# A nanobody against a Rothia toxin: reading the interface change by change

What is most distinctive about this site? On one strand of the target, a methionine sits between two histidines: a flexible, greasy side chain flanked by two that are polar and aromatic. Nearby surface offers more greasy side chains, a lysine, and exposed stretches of backbone.

The target is a toxin from Rothia, and the sequence shown may be only one of its domains. The binder is a nanobody, which meets its target mainly through three loops, CDR1, CDR2 and CDR3. Both chains are numbered sequentially as shown.

Target sequence: MKFIFLPSAAKHGYTEADALNAMENHMHEIHNFDGSRTPGRPTTTLHIGMAENGDIIEVLSHYITPDVIIFHCMKLRGKTLARVYSLDI

Starting binder: QVQLVESGGGLVQAGGSLRLSCAASGSIHPLYFRGWYRQAPGKQRELVATIFSFGSTRYADSVKGRFTISRDNAKNTVYLQMNSLKPEDTAVYYCRHWDFYPDDTLTYWGQGTQVTVSS

Modelled complex:
Amino acid sequence: MKFIFLPSAAKHGYTEADALNAMENHMHEIHNFDGSRTPGRPTTTLHIGMAENGDIIEVLSHYITPDVIIFHCMKLRGKTLARVYSLDI
Amino acid sequence: QVQLVESGGGLVQAGGSLRLSCAASGSIHPLYFRGWYRQAPGKQRELVATIFSFGSTRYADSVKGRFTISRDNAKNTVYLQMNSLKPEDTAVYYCRHWDFYPDDTLTYWGQGTQVTVSS
């Protein structure tokens, strides 16, 4: 298993180490976060956890056997958190 | 704006207890996290415990079963009850608050309170 940290995940100033820390020590892990179930396409997993500096971050990844592709990593947003709890905000 | 006032730190013998308080002043958003972080000299700051505005809690493995985070919404105050304290719990403890708006997240830190656990 390898972790692949895409350029899209780096654009908000967090590193692969930040994303991995949030994934290993997650506060939340939500499989199939986007609800898409297209056959043959990977599902999206959301992790909410901490970056190494203590920021609470949201990380999106695909599991594409045997690898994990990290394509999104940024400071946790209220709309993401609201979706986890099914809130209207 | 939110301001955070921490209290309850101090010196305690190993095996003892302390209760930290983090009172928030100002208007807070209904959707928030509040939590405690700690930083020992020469170490990175680490998350200790969090509480979500709807009551769910989370703890670092190193403190599970010994620390309890709780809140009093009427006072806008979050507490950290620390029991069975160990010398390795010695650190500056920081309160952090996160207000979550749909497209913006506002974050605030307290000034920190020292906890020292002697053998």
């Amino acid at each position: 298993m390898k972790f692949i940290f895409l350029p899209s995940a780096a654009k908000h100033g967090y590193t692969e180490a930040d994303a991995l820390n949030a994934m290993e020590n997650h506060m939340h892990e939500i499989h199939n976060f986007d609800g898409s179930r297209t056959p043959g396409r990977p599902t999206t997993t959301l992790h909410i956890g901490m970056a190494e500096n203590g920021d609470i971050i949201e990380v999106l990844s695909h599991y594409i056997t045997p690898d994990v592709i990290i394509f999104h990593c940024m400071k946790l947003r209220g709309k993401t958190l609201a979706r986890v709890y099914s809130l209207d905000i | 704006q939110v301001q955070l006032v921490e209290s309850g730190g101090g010196l305690v013998q190993a095996g003892g207890s302390l209760r930290l308080s983090c009172a928030a002043s100002g208007s807070i958003h209904p959707l928030y996290f509040r939590g405690w972080y700690r930083q020992a000299p020469g170490k990175q700051r680490e998350l200790v415990a969090t509480i979500f505005s709807f009551g769910s809690t989370r703890y670092a493995d190193s403190v599970k079963g010994r620390f309890t985070i709780s809140r009093d919404n009427a006072k806008n105050t979050v507490y950290l009850q620390m029991n069975s304290l160990k010398p390795e719990d010695t650190a500056v403890y920081y309160c952090r608050h996160w207000d979550f708006y749909p497209d913006d997240t506002l974050t605030y830190w307290g000034q920190g309170t020292q906890v020292t656990v002697s053998s």

How should the answers be read? Everything here, structures and outcomes alike, is computed, and nothing has been measured. Each trial makes one change to the working design, the best version so far, and is compared with it. The modelling cannot place the starting binder dependably on the target, so its contacts are unknown.

## CDR2 and CDR3: positions 58, 98 and 102

What happens when the positive charge at position 58 in CDR2 gives way to an aromatic ring, Arg58→Tyr? What Arg58 touches is unclear, since the starting pose is unreliable. The change comes out level in the prediction, and the working design keeps Arg58. In the new model, the binder's Tyr58 rests against the target's Met27. A ring suits a greasy methionine, but the lost charge may offset that gain.

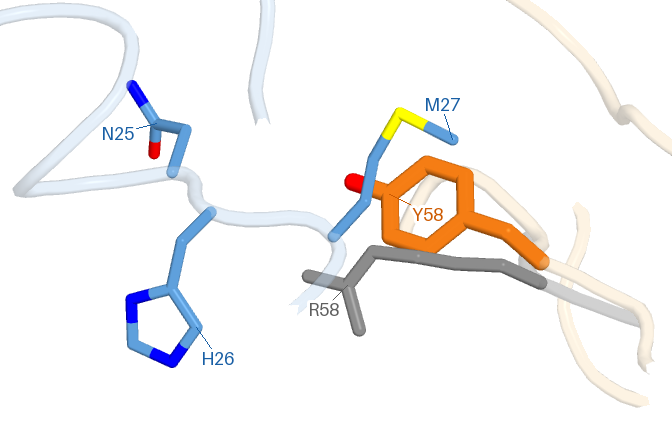
Close-up of Arg58→Tyr, with the old side chain gray, the new one orange and the target's Asn25, His26 and Met27 blue. In every panel, a dashed line is a polar contact in that particular model; the discussion ignores those that don't recur across predictions.

Can a charged side chain stand in for a large aromatic one in CDR3, as in Trp98→Arg? The surroundings of Trp98 are equally unsettled. The calculation disfavors the change, so Trp98 stays. Arg98 has no dependable placement either. The likely reason is that arginine gives up a broad, mostly greasy ring system for a charge.

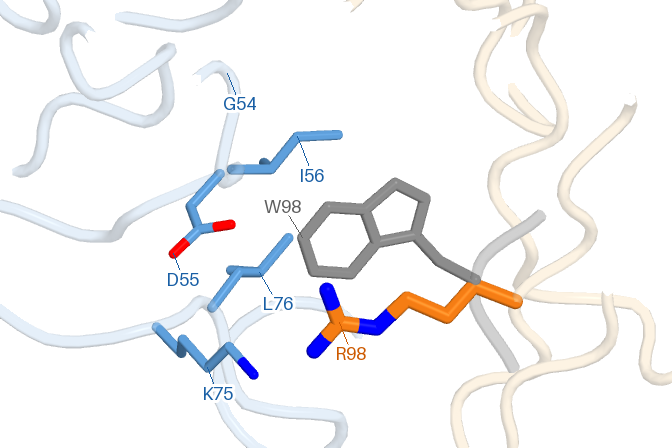
Close-up of Trp98→Arg, with the target's Gly54, Asp55, Ile56, Lys75 and Leu76.

What does a proline do further along the same loop, and can an acid replace it, Pro102→Glu? No trustworthy contacts are known for Pro102. The modelled interaction gets weaker, and the proline is kept. The new pose is also uncertain, so contacts explain nothing here. One inference is that the loop loses the stiffness that proline's ring gives the backbone.

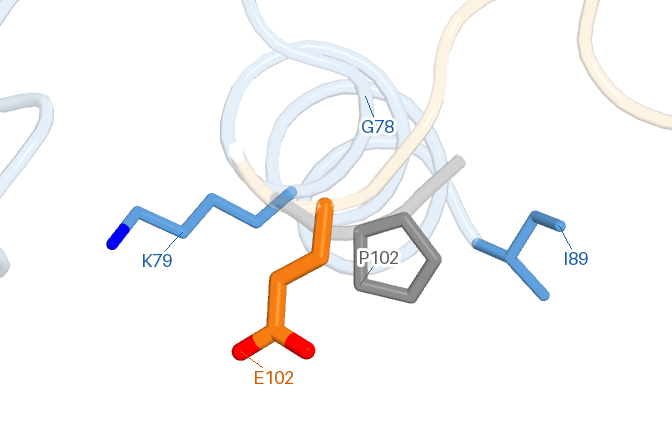
Close-up of Pro102→Glu, with the target's Gly78, Lys79 and Ile89.

## All three loops: positions 52, 31, 102, 56 and 98

Does position 52 in CDR2 need a full aromatic ring, or will a small greasy side chain do, Phe52→Val? The model does not say reliably what Phe52 meets. Predicted binding is about the same, and the working design is unchanged. Val52 cannot be placed with confidence. Both side chains are greasy, which may be why the swap matters so little.

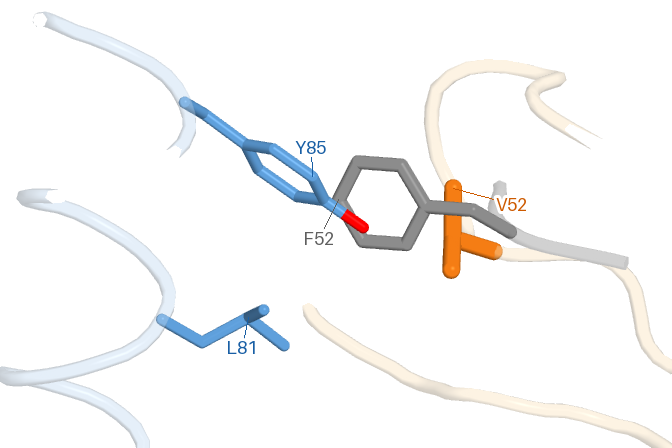
Close-up of Phe52→Val, with the target's Leu81 and Tyr85.

What if a greasy residue in CDR1 becomes a long, positively charged one, Leu31→Arg? The partners of Leu31 are still unknown. The calculation neither favors nor disfavors the change, and Leu31 remains. With no firm pose for Arg31, the contacts offer no explanation for this indifference to a large shift in chemistry.

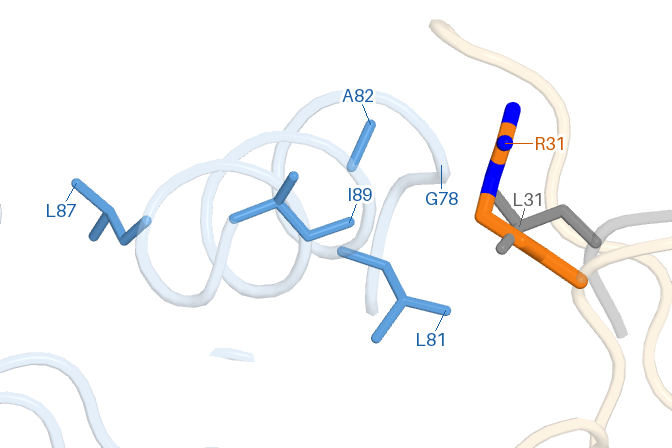
Close-up of Leu31→Arg, with the target's Gly78, Leu81, Ala82, Leu87 and Ile89.

Back at position 102, what if proline gives way to the smallest residue, Pro102→Gly? As before, the contacts of Pro102 are undetermined. This change comes out behind in the prediction, and Pro102 stays. Gly102 has no reliable pose. Glycine is the most flexible residue, so a loss of loop stiffness could account for this result as well as the one for glutamate.

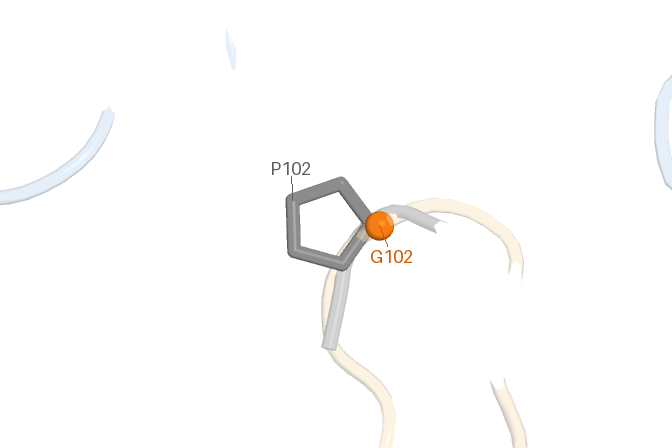
Close-up of Pro102→Gly, with the old binder laid onto the new pose and no target residue close enough to be drawn.

Would a longer polar side chain reach more at position 56 in CDR2, Ser56→Gln? The role of Ser56 is not yet visible. The two versions are predicted to bind about equally well, and serine is retained. Gln56 is no easier to place. Both residues are polar and uncharged, which fits a small effect, though no contact confirms it.

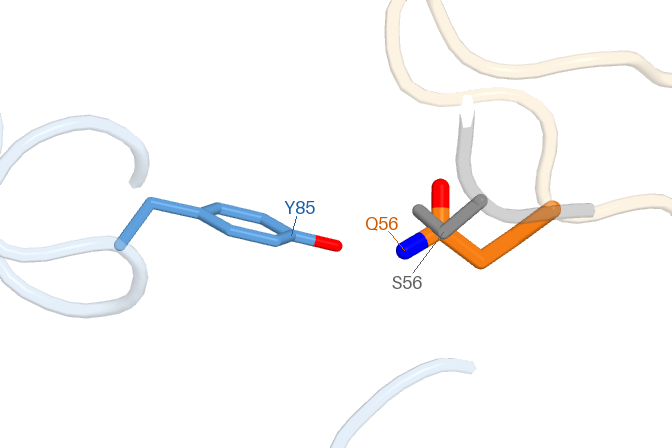
Close-up of Ser56→Gln, with the target's Tyr85.

Does the other common basic residue fare differently at position 98, Trp98→Lys? There is still no dependable view of what Trp98 touches. The change is predicted to impair binding, so tryptophan stays. Lys98 also lacks a firm pose. Like arginine, lysine replaces the aromatic surface with a charge, and that shared loss is the simplest inference.

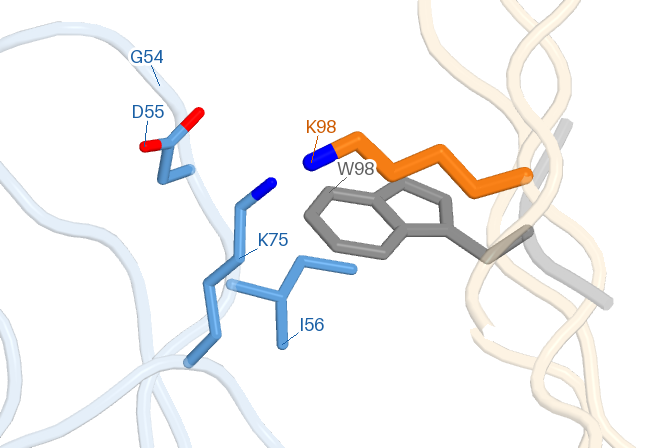
Close-up of Trp98→Lys, with the target's Gly54, Asp55, Ile56 and Lys75.

And at position 52, what does a larger greasy side chain without a ring do, Phe52→Leu? The contacts of Phe52 are as uncertain as before. The prediction shows no real difference, and the working design keeps its phenylalanine. Leu52 is not confidently placed. As with valine, the greasy character survives, which may explain the similar ranking.

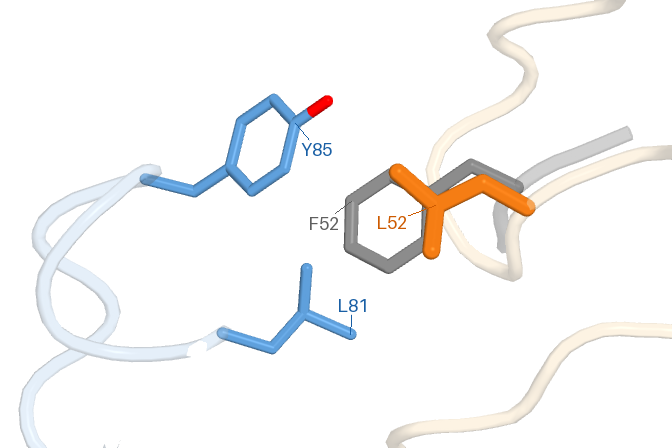
Close-up of Phe52→Leu, with the target's Leu81 and Tyr85.

## CDR1 and CDR3: positions 33 and 105

Should position 33 in CDR1 hold a flat ring or a compact, branched side chain, Phe33→Ile? Nothing reliable is known about what Phe33 touches. The change is predicted to improve binding, and Ile33 joins the working design. The binder's Ile33 now lies against the target's Met27 and Ile56. A smaller greasy side chain may fit better beside these two, although there is no trusted earlier pose to compare.

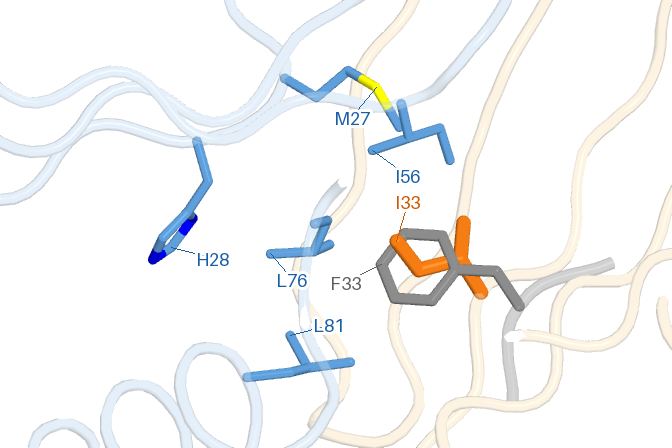
Close-up of Phe33→Ile, with the target's Met27, His28, Ile56, Leu76 and Leu81.

What can a longer side chain with an amide do near the end of CDR3, Thr105→Gln? In the working design, Thr105 makes only marginal contact with the target's Leu76. The modelled interaction gets much stronger, and Gln105 is carried forward. Its side chain hydrogen-bonds to the target's backbone at Ile56 and Leu76, and also lies along Ile56 and Lys75. Elsewhere, the binder's Leu31 meets Leu81 and the side chain of Asp103 bonds to the backbone of Lys79, while Leu47 leaves Met50. Extra length and an amide plausibly explain the new contacts at 105.

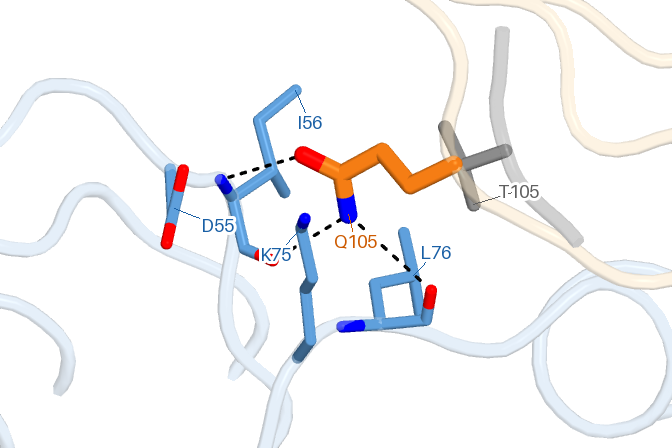
Close-up of Thr105→Gln, with the target's Asp55, Ile56, Lys75 and Leu76.

## CDR2: positions 54 and 52

How much depends on the ring at position 54, if the side chain is removed altogether, Phe54→Gly? In the working design, Phe54 covers the target's His28, Val84, Tyr85 and Ile89. The calculation strongly disfavors the change, and Phe54 stays. Gly54 keeps only a hydrogen bond from its backbone to Tyr85. The binder's Ser53 gains bonds to Tyr85 too, but Leu31 moves from Leu81 to Gly78, Arg58 leaves Asn25 and Phe100 leaves Gly78. The lost greasy, aromatic surface probably outweighs the added polar contacts.

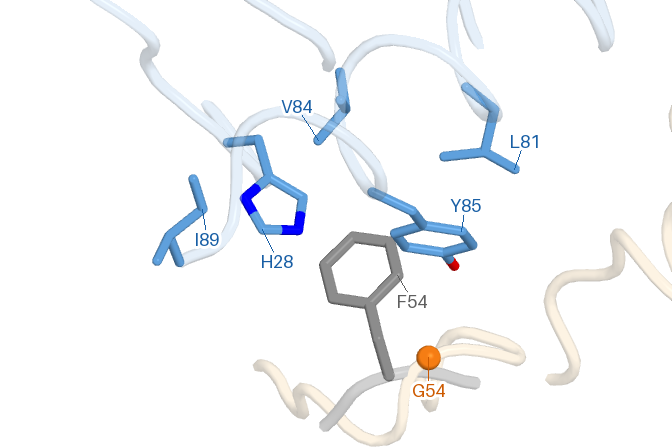
Close-up of Phe54→Gly, with the target's His28, Leu81, Val84, Tyr85 and Ile89.

Can position 52 keep its ring but gain a hydroxyl, Phe52→Tyr? Phe52 now has a clear setting, against the target's Met27, His28, Ile48 and Leu81. The change falls far behind in the prediction and is not kept. Tyr52 retains Met27, His28 and Leu81 but loses Ile48. Also gone are the binder's Leu31 contact with Leu81, Ser56's bond to His28 and Asp103's bond to the backbone of Lys79. A likely cause is the added polar group in largely greasy surroundings.

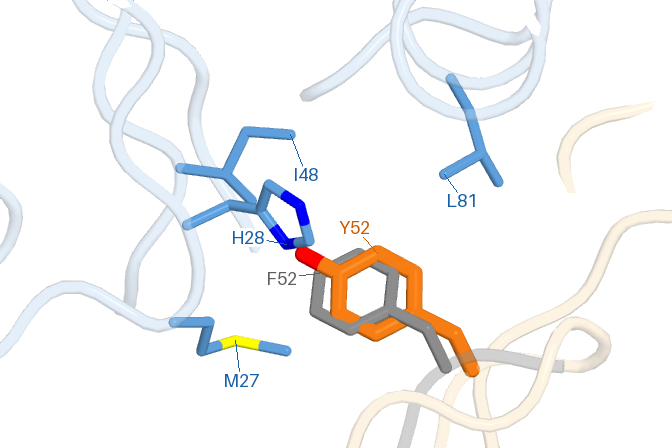
Close-up of Phe52→Tyr, with the target's Met27, His28, Ile48 and Leu81.

What if the same position gives up its ring for a polar amide, Phe52→Gln? The starting point is again Phe52 against Met27, His28, Ile48 and Leu81. The modelled interaction gets weaker, and phenylalanine remains. Gln52 hydrogen-bonds to the target's His28 and Tyr85 and rests against both, but it abandons Met27, Ile48 and Leu81. Ile33 and Thr50 also leave Met27, and Phe54 leaves Val84. Leu31 reaches Gly78, Leu47 reaches Met50, and Trp98 bonds to the backbone of Gly54. New polar contacts seem unable to repay the lost greasy ones.

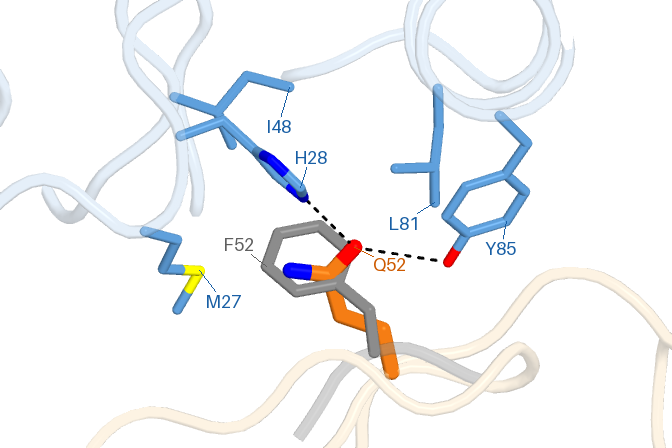
Close-up of Phe52→Gln, with the target's Met27, His28, Ile48, Leu81 and Tyr85.

## CDR3 and CDR2: positions 105 and 50

Would a big aromatic residue do more than the amide at position 105, Gln105→Trp? Gln105 bonds to the target's backbone at Ile56 and Leu76 and lies along Ile56 and Lys75. The change is predicted to impair binding severely, so Gln105 stays. The model no longer gives a dependable pose. Tryptophan is bulkier and has no amide, so it probably cannot take over glutamine's role.

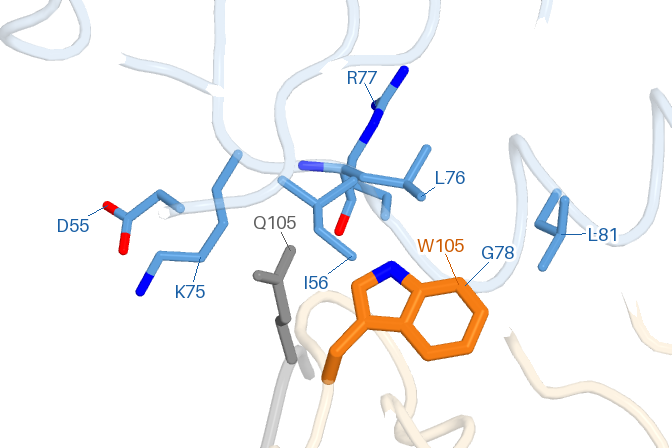
Close-up of Gln105→Trp, with the target's Asp55, Ile56, Lys75, Arg77, Gly78 and Leu81 among the residues drawn.

Can the start of CDR2 carry a negative charge, Thr50→Glu? Thr50 is a small residue resting against the target's Met27. The calculation disfavors the change by a wide margin, and threonine is kept. Glu50 leaves no trustworthy pose. A charged, larger side chain is probably a poor match for greasy Met27.

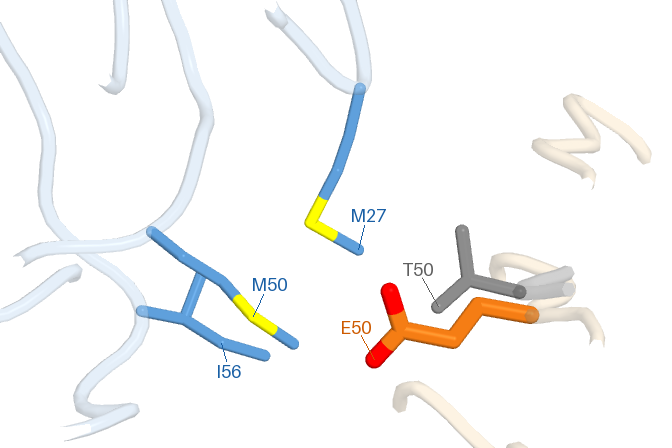
Close-up of Thr50→Glu, with the target's Met27, Met50 and Ile56.

The overall best is therefore the starting binder with two changes, Phe33→Ile and Thr105→Gln. It is predicted to bind far better than the start, and its modelled pose is now a confident one.

Final binder: QVQLVESGGGLVQAGGSLRLSCAASGSIHPLYIRGWYRQAPGKQRELVATIFSFGSTRYADSVKGRFTISRDNAKNTVYLQMNSLKPEDTAVYYCRHWDFYPDDQLTYWGQGTQVTVSS

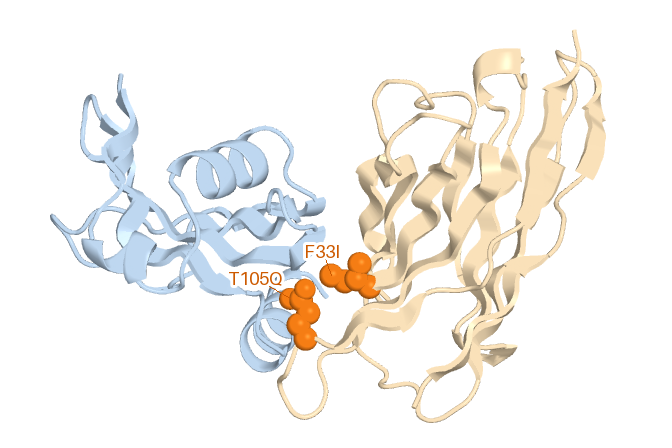
The whole final complex, with the target pale blue, the binder pale orange and the side chains that differ from the start shown as orange spheres.

## What this target wants from a binder

Which positions carry the interface? The predictions favor a greasy center around the target's Met27. Phe52 should stay greasy: tyrosine and glutamine both fall behind, while valine and leucine drew level, though only in the starting design with its uncertain pose. Ile33 suits Met27 and Ile56, and small, uncharged Thr50 is preferred to glutamate. Phe54 covers His28, Val84, Tyr85 and Ile89, but only its removal is tested, so other large greasy residues remain open.

Where do polar groups help? They help at the edge, where they can reach the target's backbone. Gln105 does this at Ile56 and Leu76, and both threonine and tryptophan rank far below it. Asp103 bonds to the backbone of Gly78 and Lys79, and Arg58 to that of His26, though aspartate is untested and tyrosine matched arginine in the starting design.

What should be avoided? The predictions speak against basic residues in place of Trp98, which meets Met50 and Ile56, and against replacing Pro102, which may matter more for loop shape than for contact. Leu31 and Ser56 touch the target in the final model, yet their changes made little difference at the start, so their importance remains unsettled.